The surface this binder covers is a patchwork of loops and helices on cis-2,3-dihydrobiphenyl-2,3-diol dehydrogenase, an enzyme from Gammaproteobacteria. It mixes aromatic side chains, small alanines and glycines, and positively charged groups. The binder is a nanobody with three recognition loops, CDR1, CDR2 and CDR3. Every structure and every conclusion about binding here is computed, not measured.

The target sequence is: MSALESKVAFVSGGADGIGLAVVERFIQEGARVAVLDINQEKLAALQVQHPERVCTVCGDVTSYEDNQKVVELAVQRFGRLDTFVGNAAIFDYFAPLSRIQSEQLASSFDRLFRVNVLGYMNGVKASLDALKASQGNIVLTVSNSGFYPGGGGILYVTSKHAVVGLIKQLAYELAPDIRVNGVSPGATDTEMKSVEGVSRKSQPLNHIDGFHEKAAQAVPLKRIAAPADHTSLYVLLASNEQSPMTTGCVIHSDGGWIAR

The starting nanobody is: QVQLVESGGGLVQAGGSLRLSCVVSGSNFVIIQSGWYRQAPGKQRELVAAIDLFLPDEYVDSVKGRFTISKDNAKKTVYLQMNSLKPEDTADYFCNLRLYTPGGGNVWGQGTQVTVSS

Folding the sequences together gives this model.
């Protein structure tokens, strides 16, 4: 597999979950990857596993400067940037509007939207000059919650709808130089962290007793995705040779959840 | 098809107790929240208590310390234990489930009447 041979990608939220699976798959396809994540320990492990093909920055997607550092490091170490993958997100654990205390609504909104929406804008903004120089592309992780209610709470669902709008607007603005697309996963076996002040339970989704079996029965394909199940779509969209006419598009990878 | 059947309502003297039960039928769904709501004559329906998959359990202030929501996953039943009942607790009590499903899903029971006499 060599679909991304000699290509360089920046993956935000790349130390865990779908992001890590994308990093690993891009390496298998011949890419080099710069990774931004808040988890220093997971970044260190990733660096050890891929000493020549990965460089890392421990930082926050909500910091424009941290996104700049990753792009600068990618160009310094690998000489170019061909793809930005925006993937970092936090989840609100299905919190409805009525369960968010009025005095916490603004701060909960700010925290979640800064990660899920502004974080993508920061990554794109930091990458623009390098991507334009390479005639590169952008792939943003959405969610079935970008299209329908029921896959999250009020803050998560609205933030993912905003990402769909972001993809469309950026595709319009950056054509013909840069293609912009998204991948929309459904329920995936990952650990996602809550927004501060919204959830009091500290357990990831994949630790809830019986959740995976019941969620699997709720989708037509009758299974919960592993992170790796989505990665071929990221490869497809990151390859200008394989998807030259695709921009402004979101590909669903949700086991048929929305097809109902 | 998810269906809810409430039971346990009735007439009780002030200071007494009742336990409401909500039996959940159906399979192949995930419950995000199980709750009890009530509606007194001429008033808006209000949340009484909820058990959430992720969020802390919730109680309206007027019932804290007196009511306890619980569930038995083996019996697929959600309970509301109501102690130290007051005439103000008189209402129709409704079971509600919020499901993980496309488009969002709320399922309501038919309700059970609770009357607290002074």
């Amino acid at each position: 597999m060599s679909a991304l041979e000699s290509k360089v990608a920046f993956v935000s939220g790349g130390a865990d979950g779908i992001g890590l699976a994308v990093v690993e798959r891009f390496i298998q396809e011949g890419a080099r990857v710069a990774v931004l994540d808040i988890n220093q320990e997971k970044l260190a492990a990733l660096q050890v596993q891929h000493p020549e093909r990965v460089c890392t920055v421990c930082g926050d997607v909500t910091s424009y400067e941290d996104n700049q550092k990753v792009v600068e490091l990618a160009v310094q170490r690998f000489g170019r940037l061909d793809t930005f993958v925006g993937n970092a997100a936090i989840f609100d654990y299905f919190a409805p509007l009525s369960r968010i205390q009025s005095e916490q609504l603004a701060s909960s909104f700010d925290r979640l939207f800064r990660v899920n929406v502004l974080g993508y804008m920061n990554g794109v903004k930091a990458s623009l000059d390098a991507l334009k120089a390479s005639q590169g592309n952008i792939v943003l992780t959405v969610s079935n919650s970008g299209f329908y209610p029921g896959g999250g709470g009020i803050l998560y669902v609205t933030s993912k709808h905003a990402v769909v709008g972001l993809i469309k607007q950026l595709a319009y603005e950056l054509a013909p130089d840069i293609r912009v697309n998204g991948v929309s996963p459904g329920a995936t076996d990952t650990e996602m962290k809550s927004v501060e002040g919204v959830s009091r339970k500290s357990q990831p989704l994949n630790h809830i007793d019986g959740f995976h079996e019941k969620a699997a029965q709720a989708v037509p394909l009758k299974r919960i995705a592993a992170p790796a199940d989505h990665t071929s779509l990221y490869v497809l969209l990151a390859s200008n040779e394989q998807s030259p006419m695709t921009t402004g598009c979101v590909i669903h990878s949700d086991g048929g959840w929305i097809a109902r | 098809q998810v269906q809810l059947v409430e039971s346990g309502g009735g007439l009780v003297q002030a200071g007494g107790s009742l336990r409401l039960s909500c039996v959940v039928s159906g399979s192949n769904f995930v419950i995000i929240q199980s709750g009890w709501y009530r509606q007194a004559p001429g008033k808006q329906r209000e949340l009484v208590a909820a058990i959430d998959l992720f969020l802390p359990d919730e109680y309206v202030d007027s019932v804290k310390g007196r009511f306890t929501i619980s569930k038995d996953n083996a019996k697929k039943t959600v309970y509301l234990q109501m102690n130290s009942l007051k005439p103000e607790d008189t209402a129709d009590y409704f079971c509600n489930l919020r499901l993980y499903t496309p488009g969002g899903g709320n399922v309501w029971g038919q309700g059970t009447q609770v009357t607290v006499s002074s």

Residues are numbered sequentially along each chain, without an antibody numbering scheme. Each variant is made from the best design so far, called the working design, and compared with it.

We begin with Y100I in CDR3, where the tyrosine lies against target F94 and G151. The binder with Y100I should bind less avidly than the working design. No reliable pose emerges, so the new contacts are unknown. A short, branched isoleucine may lack the reach and flat face of the tyrosine. Y100 stays.

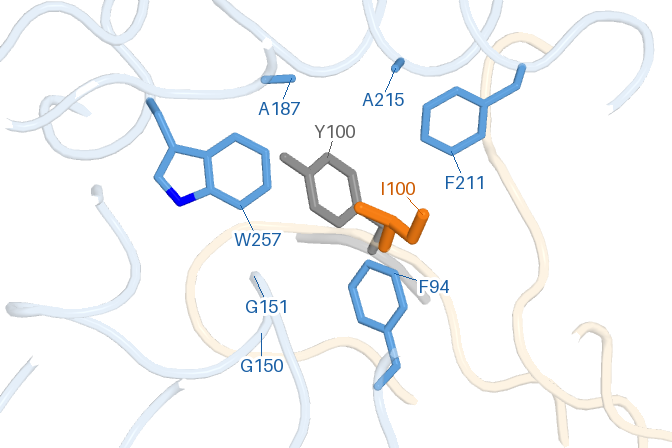
Y100I near target F94, G151 and W257, with the old side chain gray, the new one orange and target residues blue. Each close-up shows one of several predicted models, with close polar atoms joined by dashes; the description keeps to bonds found in a majority of the models.

P56D changes a CDR2 proline that rests against target R200 and hydrogen-bonds through its backbone to target R99. The model says P56D weakens the interface, and it cannot place the variant with confidence. An acid beside arginines looks attractive, but proline also restricts the backbone, and that restraint may matter more here. The proline is kept.

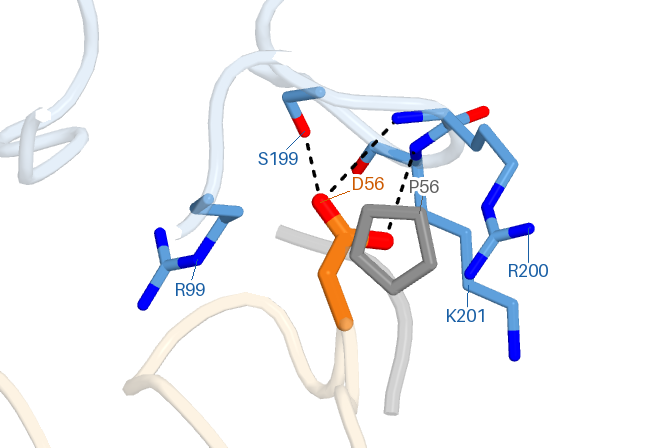
P56D with target R99, R200 and K201.

Next door, L55F replaces a leucine that touches target A95 and R99. Here is the prediction for this variant: it binds worse. Its pose is too uncertain to interpret. Both side chains are hydrophobic, so a plausible explanation is that the larger, stiffer ring fits poorly where leucine sits. We keep L55.

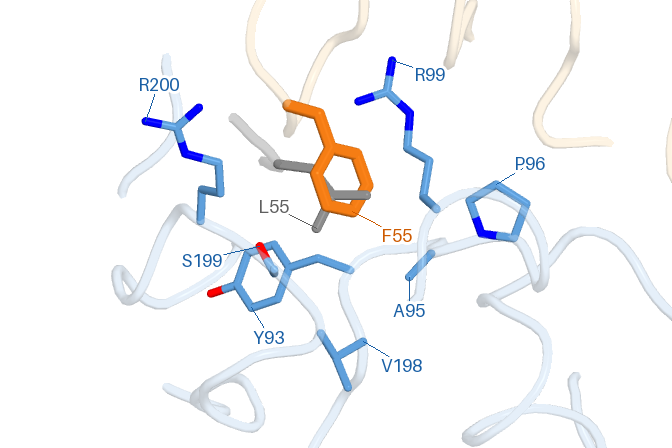
L55F with target Y93, A95, P96 and R99.

A50I enlarges a CDR2 alanine that has no steady contact with the target. Against the working design, the predicted binding is stronger. I50 now reaches target R99, while binder P56 loses its contact with target R200. Arginine has a hydrocarbon stem beneath its charged tip, and isoleucine probably gives it a surface to lie on. A50I enters the working design.

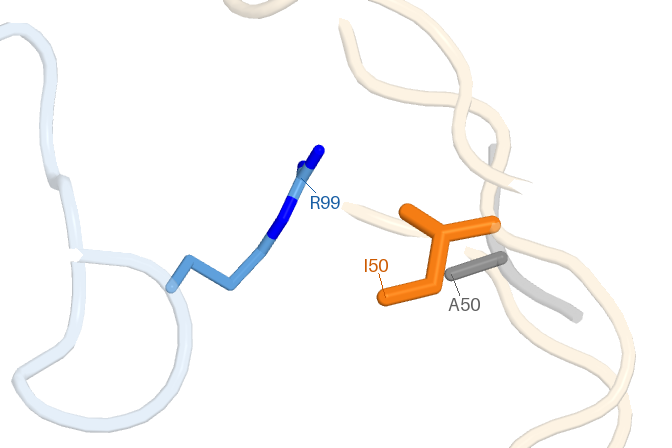
A50I beside target R99.

D52W, also in CDR2, replaces an aspartate that forms a salt bridge with target R99 and a backbone hydrogen bond to target K201. The binder with D52W should bind far less avidly than the working design. There is no dependable pose to inspect. Tryptophan cannot supply the negative charge and needs much more room, and either problem could contribute. D52 remains.

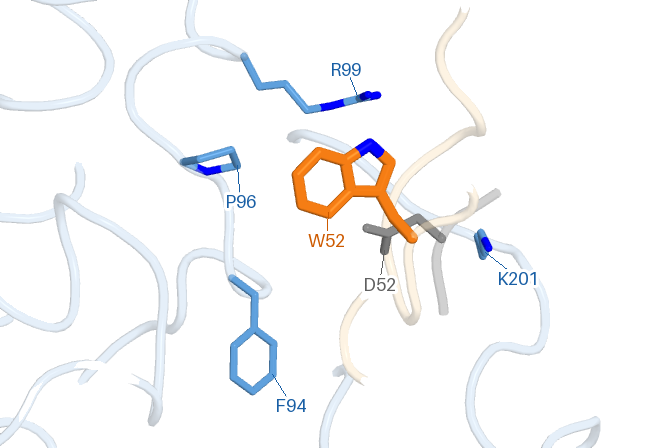
D52W with target F94, P96, R99 and K201.

In CDR1, N28T alters an asparagine lying against Q217 on a target helix. The model says N28T strengthens the interface. The threonine itself only grazes target K214 and Q217, but binder F29 gains a contact with target A218, and binder Y100 with target A215. The benefit may therefore be indirect, coming from how the nanobody settles against the helix. N28T is carried forward.

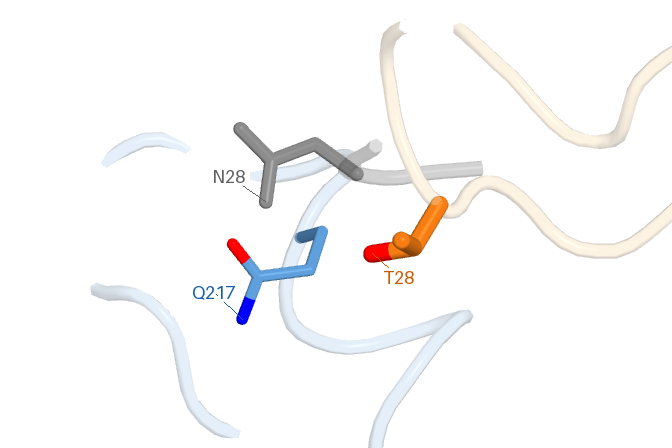
N28T near target Q217, with the old binder laid onto the new pose.

P56G returns to the CDR2 proline, whose contact is now just the backbone hydrogen bond to target R99. For this variant, the expectation is worse binding. Glycine keeps that bond, so the contacts do not explain the loss. Both aspartate and glycine free the backbone, which suggests that proline helps hold the loop in shape. P56 stays.

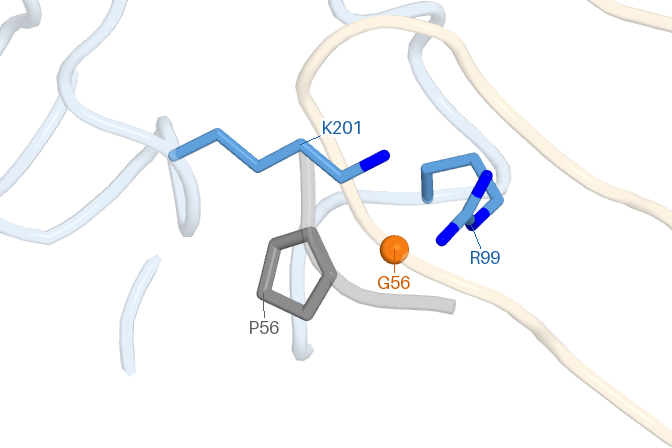
P56G with target R99 and K201.

F29W enlarges a CDR1 ring that rests on target Q217 and A218. Compared with the working design, it is predicted to be weaker. Tryptophan keeps the contact with A218 but loses Q217. The bigger ring probably sits less neatly along the helix, so added size brings no added contact. We retain F29.

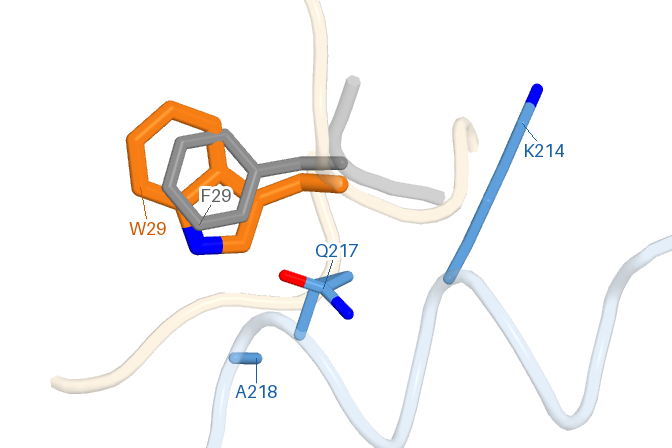
F29W with target K214, Q217 and A218.

E58Q neutralizes a CDR2 glutamate that lies against target R99 and forms a salt bridge with it. The binder with E58Q should hold the target less tightly than the working design. Glutamine still touches R99, with a hydrogen bond in place of the salt bridge. Since the two side chains have nearly the same shape, the comparison points to the charge itself. E58 is kept.

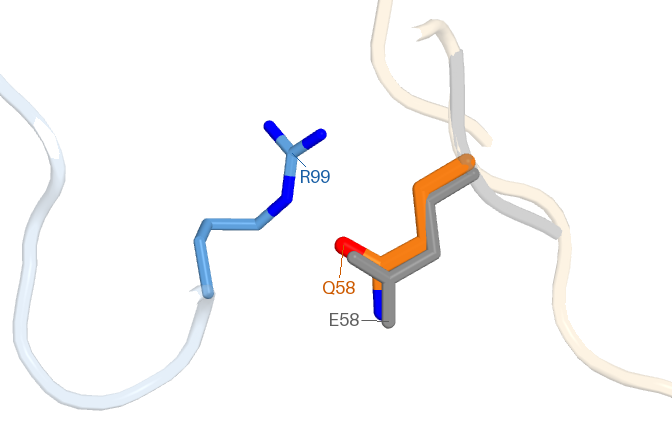
E58Q beside target R99.

F54S removes a CDR2 ring that nestles against target Y93, F94 and L205. The model says F54S greatly weakens the interface. Serine still touches Y93, and its backbone hydrogen-bonds to the backbone of target K201, but the contacts with F94 and L205 disappear. The new bond apparently cannot repay the loss of so much hydrophobic packing. F54 stays.

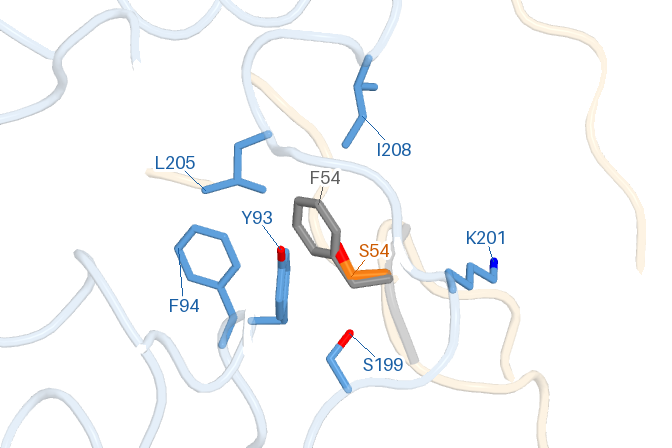
F54S with target Y93, F94, K201 and L205.

L55D puts an acid in place of the CDR2 leucine that meets target A95 and R99. The forecast for this variant is much worse binding. No trustworthy pose is found. Although R99 is close, aspartate offers alanine little nonpolar surface, and pulling a charge out of water is costly unless it is well paired. The leucine remains.

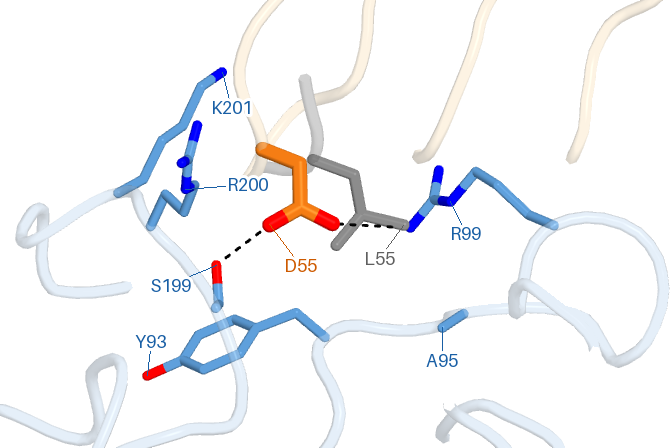
L55D with target A95, R99, R200 and K201.

F54E tries glutamate at the position where phenylalanine contacts target Y93, F94 and L205. Set against the working design, its computed binding is far weaker. The placement is again unreliable. Taken with the serine variant, this suggests that the patch needs a large nonpolar partner, which neither a small polar group nor a longer charged one provides. We keep F54.

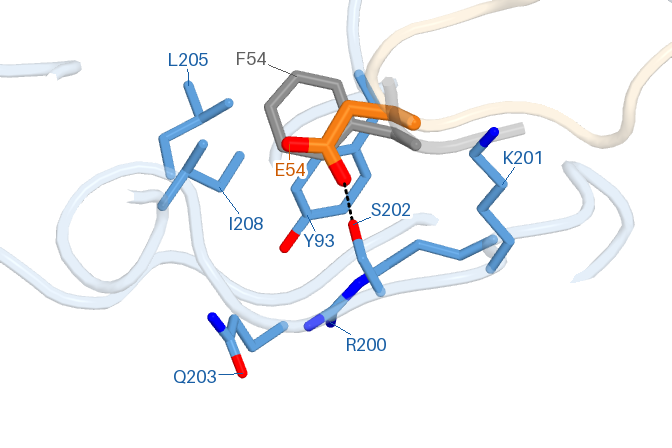
F54E with target Y93, K201, L205 and I208.

L55Q offers a neutral, polar replacement for the leucine beside target A95 and R99. The binder with L55Q should bind much less avidly than the working design. Glutamine hydrogen-bonds to the backbone of target D92 and Y93 and touches A95 and S199, but no longer meets R99. Such bonds may merely replace those it makes with water. With phenylalanine, aspartate and glutamine all predicted to be poorer, the site seems to prefer a medium-sized hydrophobic side chain, and L55 stays.

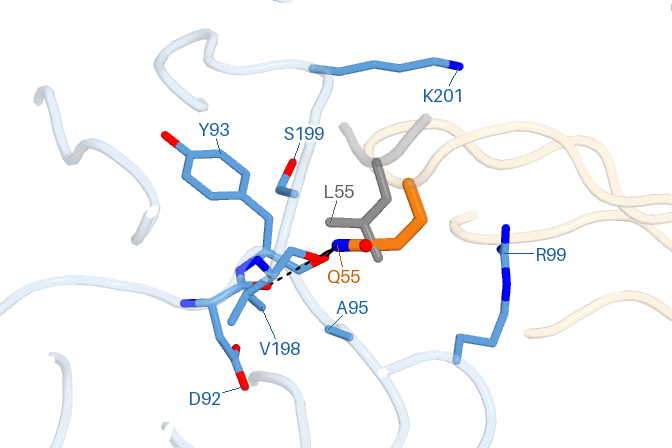
L55Q with target D92, Y93, A95, R99 and S199.

In CDR3, P102I replaces a proline that contacts target Y148, A218, W257 and R260. The model says P102I weakens the interface severely. Isoleucine keeps these partners except A218, and binder Y100 regains target G151. That modest shift hardly explains so large a loss. Proline may set the turn of the loop, and its ring is well suited to lying against aromatic faces. P102 is retained.

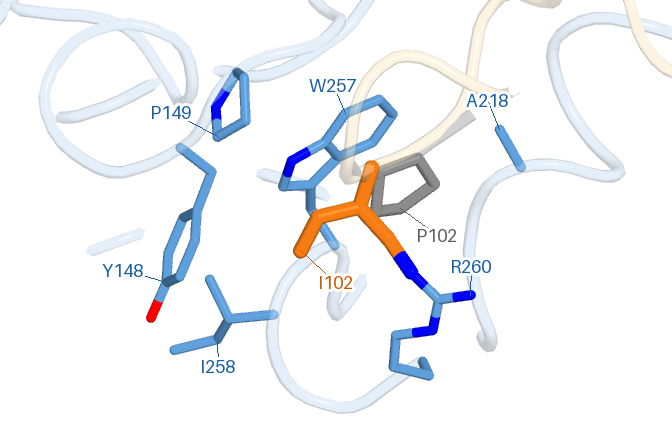
P102I with target Y148, A218, W257 and R260.

T101R changes the neighboring CDR3 threonine, which only brushes target P149, G150, A218 and W257. Here the prediction is better binding. Arginine brushes the same residues just as lightly, so the contacts leave the gain unexplained. An effect on loop shape or overall electrostatics is possible, but neither is demonstrated. T101R joins the working design.

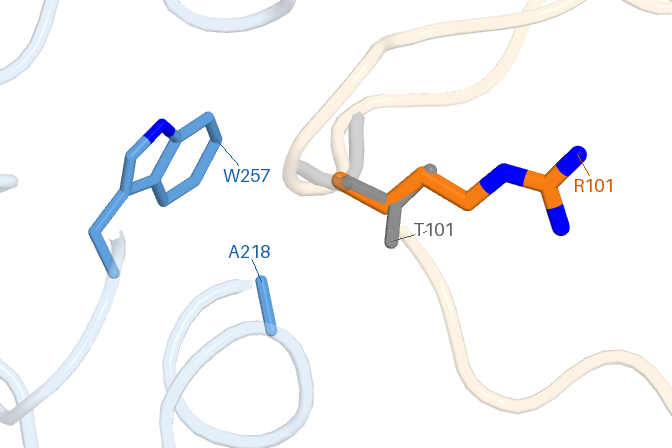
T101R near target A218 and W257.

T28N restores the original CDR1 asparagine in place of the threonine, which by now rests on target Q217. Relative to the working design, the modelled binding is weaker. Asparagine also touches Q217, and the differences lie elsewhere. Binder F29 and Y100 both lose target A218, and binder P102 loses target Y148. Meanwhile binder F54, P56 and Y100 pick up target I208, R200 and G151, respectively. As with the forward change, position 28 seems to influence how the whole nanobody sits. T28 stays.

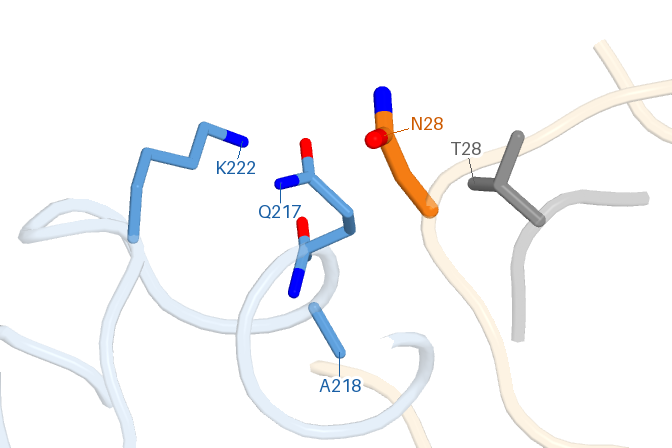
T28N with target Q217, A218 and K222.

Y100W enlarges the CDR3 tyrosine, which now touches target F94, A215, A218 and W257. The binder with Y100W should bind far less avidly than the working design. Tryptophan keeps all these partners and adds target A187, but binder L53, R98 and P102 lose target F211, P96 and Y148, respectively. The larger ring may prop other parts of the interface apart. Since isoleucine is also predicted to be poorer, this site appears selective for size and shape. Y100 is kept.

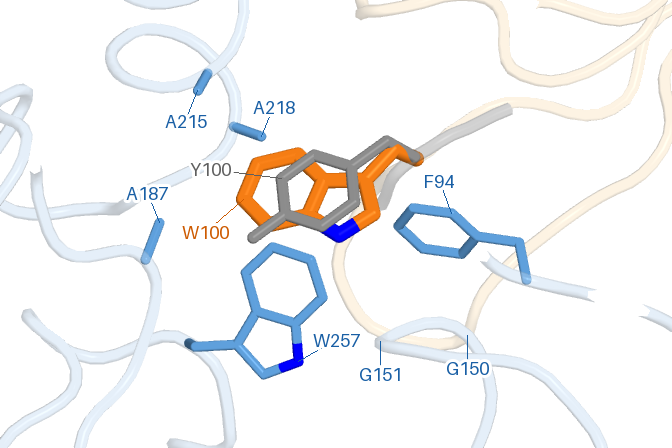
Y100W with target F94, A187, A215, A218 and W257.

The best design overall carries N28T, A50I and T101R. It is predicted to bind far better than the starting nanobody, although its modelled interface is only moderately confident.

Its sequence is: QVQLVESGGGLVQAGGSLRLSCVVSGSTFVIIQSGWYRQAPGKQRELVAIIDLFLPDEYVDSVKGRFTISKDNAKKTVYLQMNSLKPEDTADYFCNLRLYRPGGGNVWGQGTQVTVSS

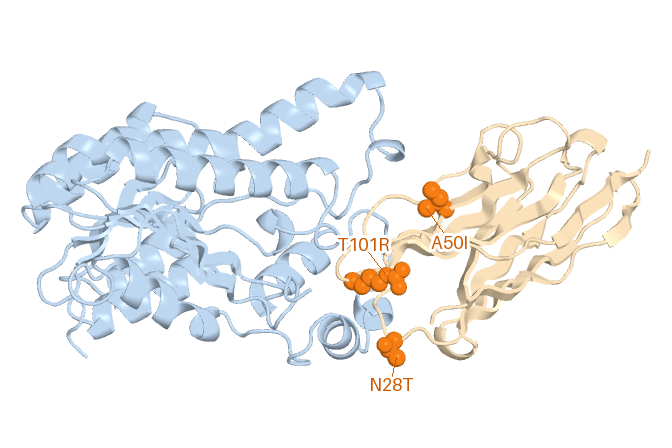
The whole final complex, with the target pale blue, the binder pale orange and the side chains that differ from the start as orange spheres.

What does this target want from a binder? Around target R99, the predictions favor negative charge at binder positions 52 and 58, together with nonpolar packing from isoleucine at 50. In the final model, binder Q33 also hydrogen-bonds to R99, and binder D57 forms a salt bridge with target K201, though neither position is tested.

On the hydrophobic surfaces, the predictions favor a close fit. Binder F54 supplies a ring against target F94, V195 and F211, and binder L55 a medium-sized aliphatic group against target A95. Binder Y100 spans target F94, A215, A218 and W257, while binder F29 rests on target A218. Prolines are preferred at binder positions 56 and 102, probably for loop shape. Threonine at 28 and arginine at 101 are also favored, for reasons their own contacts do not reveal.

The predictions argue against polar or charged replacements at binder positions 54 and 55, bulkier aromatic rings at 29, 55 and 100, and isoleucine at 100. They also disfavor giving up either tested acid or either tested proline. A nearby positive charge or an extra hydrogen bond is not, in these models, reason enough to replace a side chain that already fits.